# Mutations in a minibinder against an archaeal RNA 2',3'-cyclic phosphodiesterase

The target is an archaeal RNA 2',3'-cyclic phosphodiesterase, or possibly one domain of it. The binding site spans several strands and their adjoining loops, and mixes aromatic, polar and charged side chains.

Target sequence: MARVFSAIDIENEQILEKLEQVRNRLDLGFKPVKKEKMHITLEFFKDVNQKKIQKIEKGLENIDTEPFNLKIKGLGAFPSEDYIRVIWAGAEHPKIYGLQEKASKHGVESSNDHEFKPHITLLRVENLSGKQKKKLEKAFNEHRSQEIGKIKVEKVKLFKSELGPEGTEYTELAEKKL

The 73-residue binder meets this site with two helices and the loop between them.

Starting binder: SRKLSPAEQKQARIDARIQILMDEFFAERKRQLKKEQGVPPSSDLDYGLEASSEFQYALVRYVKEQKAILEAQ

Co-folded model of the target and the binder:
Amino acid sequence: MARVFSAIDIENEQILEKLEQVRNRLDLGFKPVKKEKMHITLEFFKDVNQKKIQKIEKGLENIDTEPFNLKIKGLGAFPSEDYIRVIWAGAEHPKIYGLQEKASKHGVESSNDHEFKPHITLLRVENLSGKQKKKLEKAFNEHRSQEIGKIKVEKVKLFKSELGPEGTEYTELAEKKL
Amino acid sequence: SRKLSPAEQKQARIDARIQILMDEFFAERKRQLKKEQGVPPSSDLDYGLEASSEFQYALVRYVKEQKAILEAQ
Repeated sequence: MARVFSAIDIENEQILEKLEQVRNRLDLGFKPVKKEKMHITLEFFKDVNQKKIQKIEKGLENIDTEPFNLKIKGLGAFPSEDYIRVIWAGAEHPKIYGLQEKASKHGVESSNDHEFKPHITLLRVENLSGKQKKKLEKAFNEHRSQEIGKIKVEKVKLFKSELGPEGTEYTELAEKKL
Repeated sequence: SRKLSPAEQKQARIDARIQILMDEFFAERKRQLKKEQGVPPSSDLDYGLEASSEFQYALVRYVKEQKAILEAQ
């Protein structure tokens, strides 16, 4: 049984460097996401066998979305800017919602029984002081509409996620070129 | 020095309770995932667990529900 997710991978090194710079500016002693692991998750499956993985892969082959440009813009937090556990960069575009819907057409029950909000996770926050919270609030207000960069959405990948001796490891299982 | 109004005191209590509930929720989910993957619970290999949007959306829903309960009290 495996943990698997479909995603838009970020392969442009210049964009990854910009995201890393933004992450580092916001990192007040939190847990950073390595730039090599930054991505936009479309769908997540916490417990799938090889037969289910093959169904998901086949479903990805049926995606007919044409490539499009996506602006990476703004900063936010989950669950909210009032209660911060994840700090993220926004990845909103009308076509990404259609892409996510099409990527989910495979007949396998997913763990994404929730509202899709396209984003790139930058930092995990486990402990947050009042002083740190005020600094983050200022940063969110200053950068809410700031464009970080643009990527071309031209591939959807399927990754396996495992805990390894050096942390979480991603293994690419499949790729669909749009 | 400035005293908080009754409404400000209630909101401060709600915020503090939400922080505790969030910390417990996340700690329990991390413990469960480490157990499922055969990783010792004391391991510092937990920073990758956030990559799953499942945790993020589940946390968002949980906090929304608990905030509504606390505000109704």

All structures and binding effects described here are computed predictions, not measurements. Each mutant is made from and compared with the template, the best design up to that point. Mutations always refer to the binder.

## The connecting loop and the start of helix 2

The Gly48Gln mutant is predicted to bind far more loosely than the template. In the loop, the backbone of Gly48 hydrogen-bonds to target Thr168, whereas the mutant yields no reliable model of the complex. Glycine may allow a bend or a close approach that glutamine cannot. The template is unchanged.

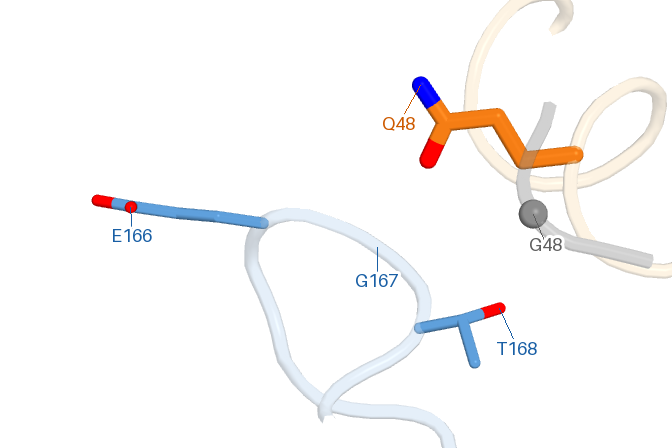
Gly48Gln near target Glu166, Gly167 and Thr168; close-ups show the old side chain in gray, the new one in orange and target residues in blue. Dashes in these pictures mark polar contacts in a single prediction; the discussion ignores those that don't recur across predictions.

Predicted binding after Ser52Glu is much stronger. Ser52, at the end of the loop, rests against target Phe44. Glutamate keeps that contact and adds a salt bridge to target Arg3, so charge pairing plausibly contributes. Binder Tyr47 also gains contact with target Leu163, and binder Lys30 no longer sits near the like-charged target Lys31. This mutant becomes the template.

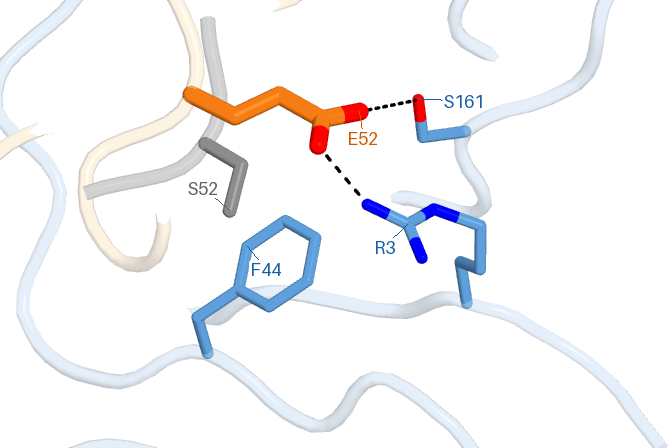
Ser52Glu with target Arg3, Phe44 and Ser161.

With Glu54Tyr, the modelled hold on the target loosens sharply. Glu54, early in helix 2, lies against target Phe44 and Ser111 and forms a salt bridge with target Lys46. Tyrosine preserves the packing but not the bridge, which suggests that an aromatic ring cannot substitute for the charge. Glu54 stays.

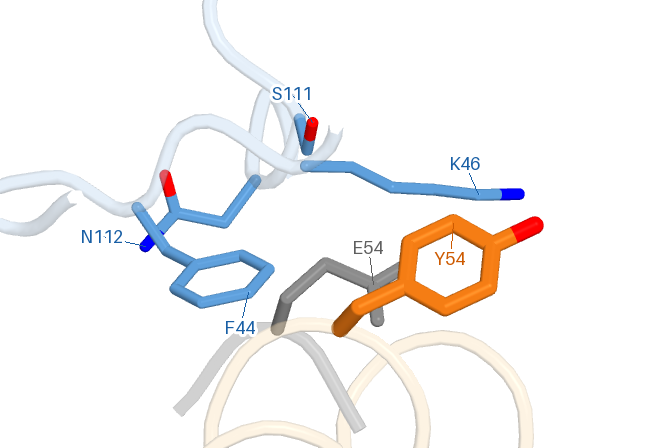
Glu54Tyr with target Phe44, Lys46, Ser111 and Asn112.

## Contacts around the target's strands

In the presence of Asp23Ser, predicted binding is diminished. Asp23, on helix 1, forms a salt bridge with target Arg85, while the short, neutral serine only grazes target Asn127. Binder Gln56 also loses its hydrogen bond to target Thr121. New contacts elsewhere apparently do not compensate, and the mutation is dropped.

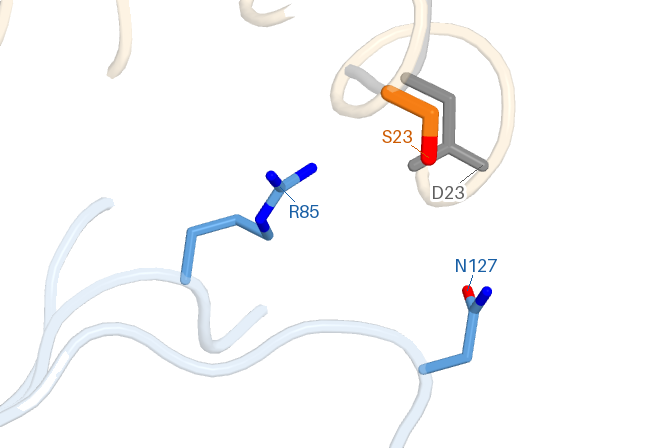
Asp23Ser with target Arg85 and Asn127.

Relative to the template, Tyr47Gly is expected to bind worse. This loop tyrosine leans on target Leu163, and its backbone hydrogen-bonds to target Thr168. Glycine makes little contact with either. Removing the ring probably costs nonpolar packing and leaves the loop more mobile, so Tyr47 is retained.

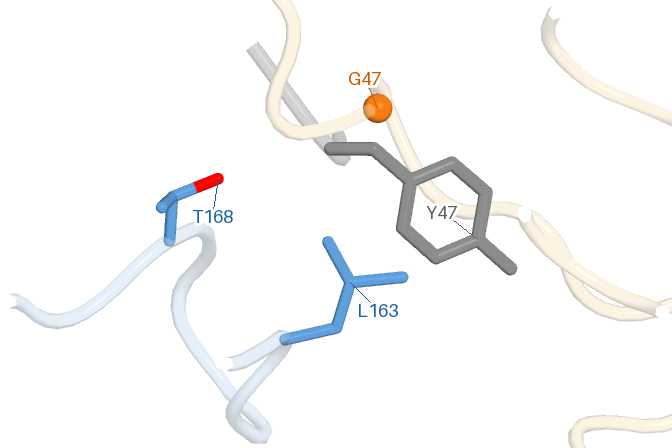
Tyr47Gly with target Leu163 and Thr168.

With Ser53Gln in place, computed binding falls. Ser53 starts helix 2 and sits against target Thr41. Glutamine hydrogen-bonds to target His39 and Thr41 and reaches Phe44, but the binder shifts, breaking the salt bridges from its Glu50 to target Arg124 and its Glu52 to target Arg3. The longer side chain seems to gain local bonds at its neighbours' expense. Ser53 stays.

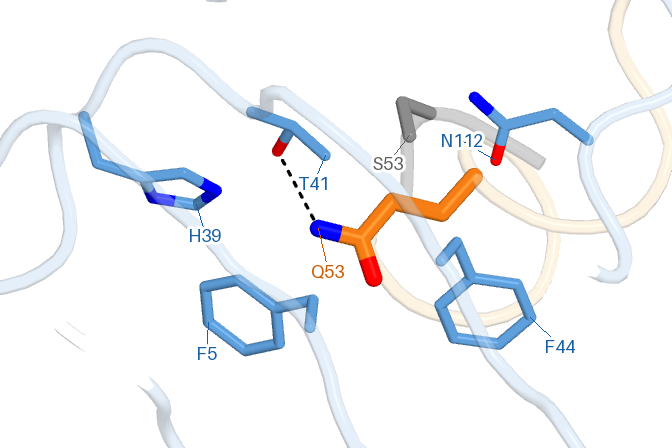
Ser53Gln with target Phe5, His39, Thr41, Phe44 and Asn112.

## The N terminus and helix 2

The Lys3Pro mutant is predicted to bind more tightly than the template. Neither residue makes a lasting contact with the target from this N-terminal position, so the contacts do not explain the gain. Stiffening the tail or removing a positive charge could play a part. The template now carries Lys3Pro and Ser52Glu.

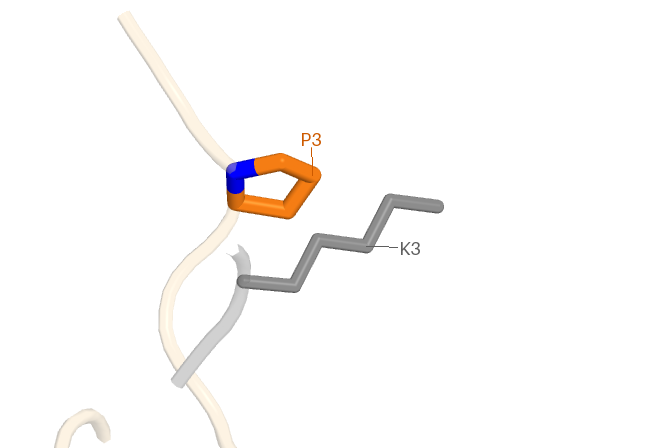
Lys3Pro, with no target residue close enough to be drawn.

Modelled binding after Phe55Tyr is much weaker. Phe55, on helix 2, only brushes target Arg3, and the tyrosine only brushes target Asp113. However, the binder moves, and its Met22, Asp23 and Glu50 all lose their interactions with target Arg85. The added hydroxyl may disturb the binder's own packing, although the contacts do not establish this. Phe55 is kept.

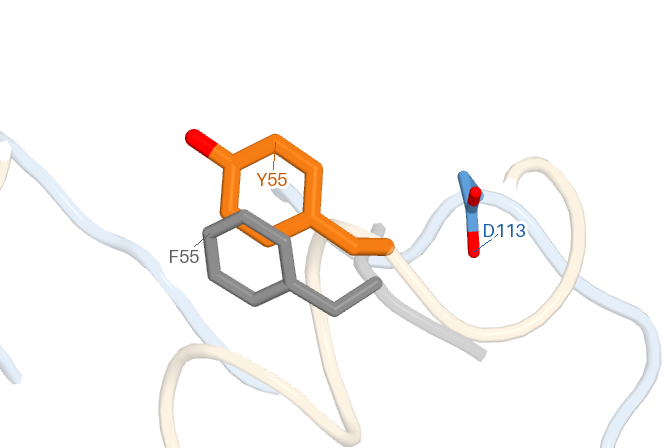
Phe55Tyr near target Asp113, with the old binder laid onto the new pose.

With Leu59Asp, the predicted hold on the target loosens greatly. Leu59, on helix 2, nestles against target Pro79 and Arg85, and the mutant has no dependable docked position. Despite the nearby arginine, the position seems to need nonpolar bulk. Aspartate is costly to bury and poorly suited to a helix, and it is not adopted.

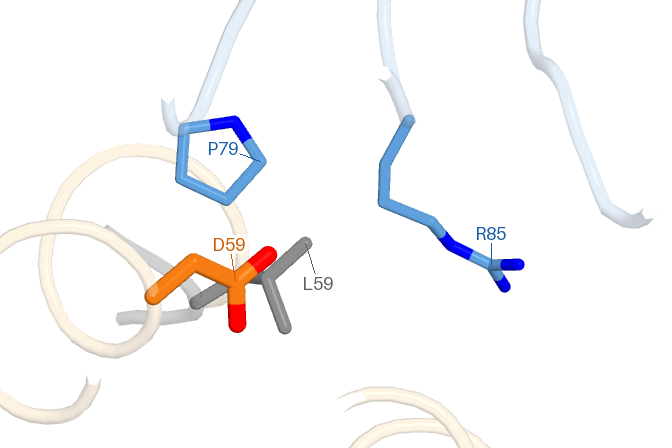
Leu59Asp with target Pro79 and Arg85.

In the presence of Glu54Gly, computed binding is greatly diminished. In the current template, Glu54 forms a salt bridge with target Arg3 and lies against Phe44 and Lys46. Glycine offers only a backbone hydrogen bond to target Asn112 and may also weaken the helix. Together with Glu54Tyr, this points to a need for negative charge here, and Glu54 remains.

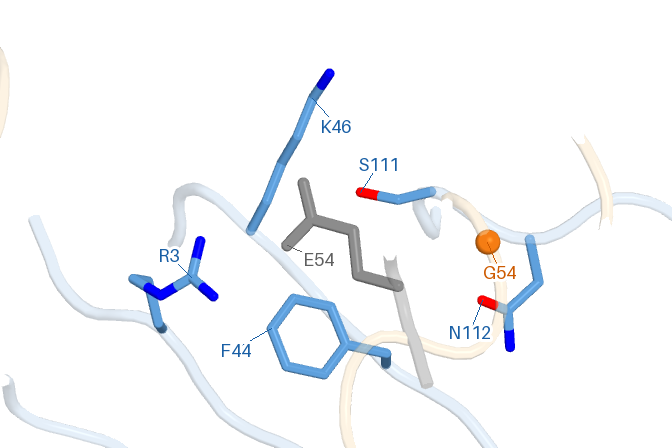
Glu54Gly with target Arg3, Phe44, Lys46, Ser111 and Asn112.

## Helix 1 and the target's His114 loop

Relative to the template, Asp23Leu is expected to bind far worse. Leucine lies against target Arg85 and Glu126 but cannot replace the aspartate's salt bridge. The binder shifts, and its Glu50 also loses its bridge to Arg85. Since serine and leucine both fare worse, charge probably matters more than size. The template keeps Asp23.

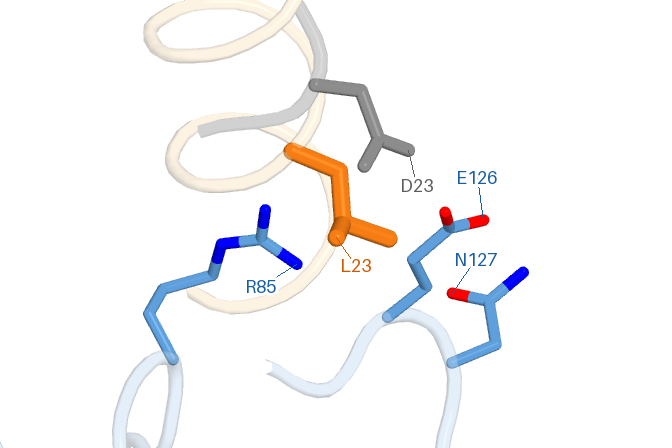
Asp23Leu with target Arg85, Glu126 and Asn127.

With Phe26Tyr in place, predicted binding falls steeply. Both rings rest on target Arg85 from helix 1, but the mutant docks differently, and binder Glu50 loses its bridge to Arg85 and its packing against target Arg124. The hydroxyl may be hard to accommodate among these charged side chains. Phe26 stays.

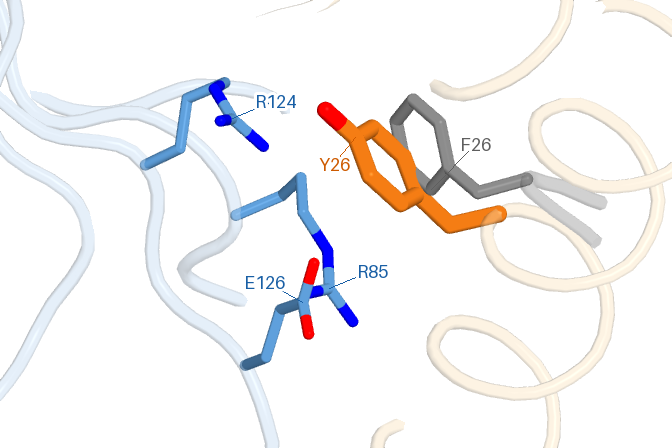
Phe26Tyr with target Arg85, Arg124 and Glu126.

The Tyr57Phe mutant is predicted to bind far more loosely than the template. Tyr57, on helix 2, lies against target His114 and hydrogen-bonds to the backbone of target Lys117. Phenylalanine keeps only the packing. The binder shifts, and its Glu50 loses salt bridges to target Arg85 and Arg124. The hydroxyl seems to anchor the helix, and Tyr57 is retained.

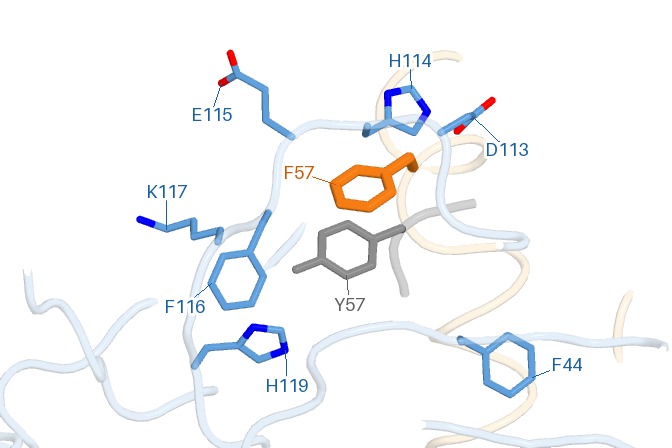
Tyr57Phe with target residues including His114, Phe116 and Lys117.

Computed binding after Gln37Asn is much weaker. Gln37, near the end of helix 1, contacts target Leu163 and hydrogen-bonds to its backbone. Asparagine still touches Leu163 but loses the bond, presumably because it is one methylene shorter. The binder also moves, separating its Leu33 from target Arg3. The mutation is dropped.

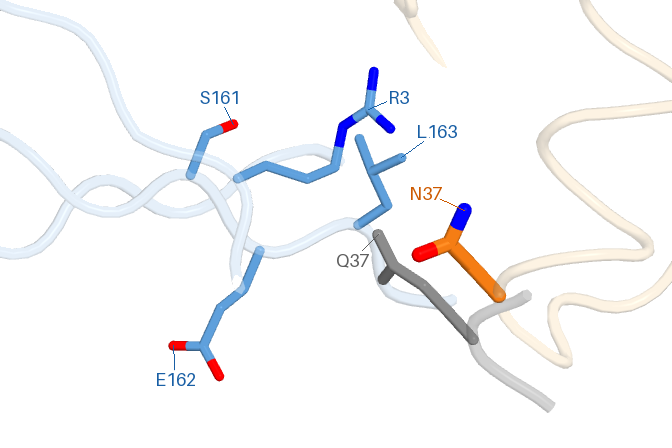
Gln37Asn with target Arg3, Ser161, Glu162 and Leu163.

## The end of the loop and the face of helix 2

With Glu52Arg, the modelled hold on the target loosens sharply. In this template, Glu52 lies against target Thr168 and Tyr170 and hydrogen-bonds to Tyr170, rather than pairing with Arg3. The mutant gives no trustworthy binding mode. A bulky positive residue is probably unwelcome near the target's arginines, consistent with the earlier gain from glutamate. Glu52 stays.

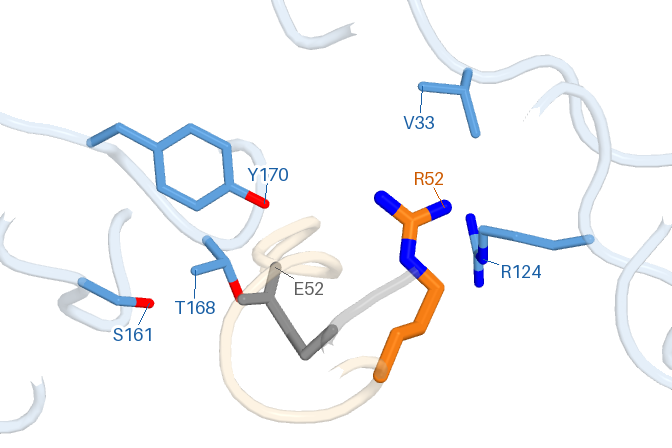
Glu52Arg laid onto the template's pose, with target Val33, Arg124, Ser161, Thr168 and Tyr170.

In the presence of Tyr57Glu, predicted binding is greatly diminished. Packing on target His114 and the bond to target Lys117 give way to contact with target Asp113, including a backbone hydrogen bond. The binder shifts, and its Asp23 and Glu50 lose their bridges to target Arg85. Like phenylalanine, glutamate fails to reproduce the Lys117 bond, and it may be repelled by Asp113. Tyr57 remains.

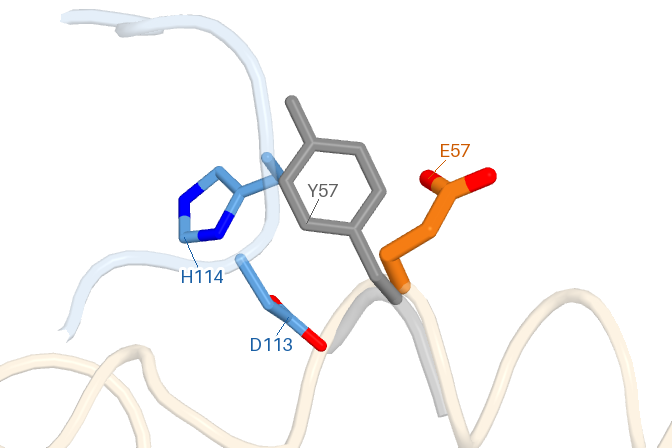
Tyr57Glu near target Asp113 and His114, with the old binder laid onto the new pose.

Relative to the template, Val60Ile is expected to bind far worse. Both side chains sit against target Phe78 and Pro79 from helix 2, so the contacts do not account for the loss. The extra methyl group may crowd a snug fit. Val60 is kept.

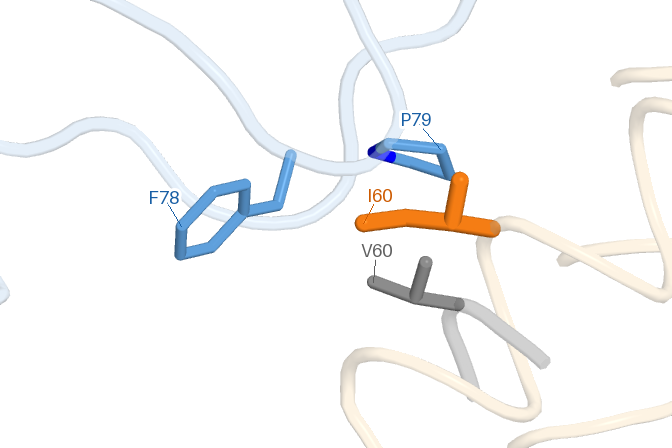
Val60Ile with target Phe78 and Pro79.

## The complete interface

The best design is Lys3Pro + Ser52Glu. It is predicted to bind far better than the starting binder, and its interface is modelled with confidence.

Final binder: SRPLSPAEQKQARIDARIQILMDEFFAERKRQLKKEQGVPPSSDLDYGLEAESEFQYALVRYVKEQKAILEAQ

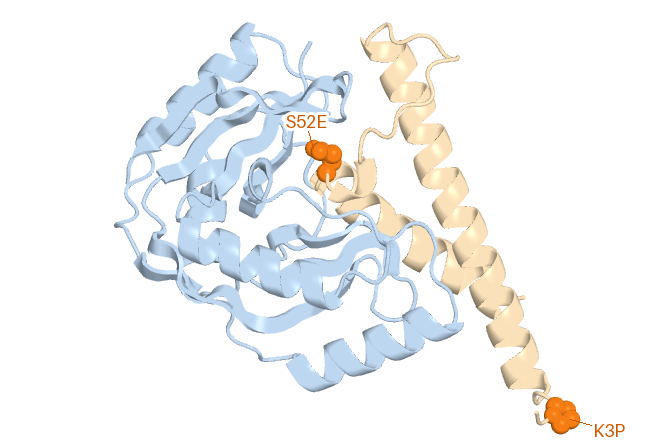
The final complex, with the target in pale blue, the binder in pale orange and the Lys3Pro + Ser52Glu side chains as orange spheres.

The predictions favor acidic binder residues facing the target's basic side chains: Asp23 at Arg85, Glu54 by Arg3 and Lys46, and Glu52 in the same basic region, bonded to Tyr170. Binder Glu50 bridges target Arg85 and Arg124 and loses contacts in many poorer mutants, although it is never mutated itself.

They also favor closely fitted nonpolar packing, with binder Phe26 on target Arg85, Leu59 on Pro79 and Arg85, Val60 on Phe78 and Pro79, and the ring of Tyr47 on Leu163. Hydrogen bonds to the target backbone appear to need the right reach, supplied by binder Tyr57 at Lys117 and Gln37 at Leu163. Small residues suit binder positions 48 and 53, and proline is preferred at position 3 for reasons that remain unclear.

The changes to avoid, by these predictions, are removing or reversing the acidic charges, placing aspartate at position 59, and enlarging Gly48, Ser53 or Val60. Even conservative substitutions are disfavored when they add a hydroxyl to Phe26 or Phe55, remove it from Tyr57, or shorten Gln37.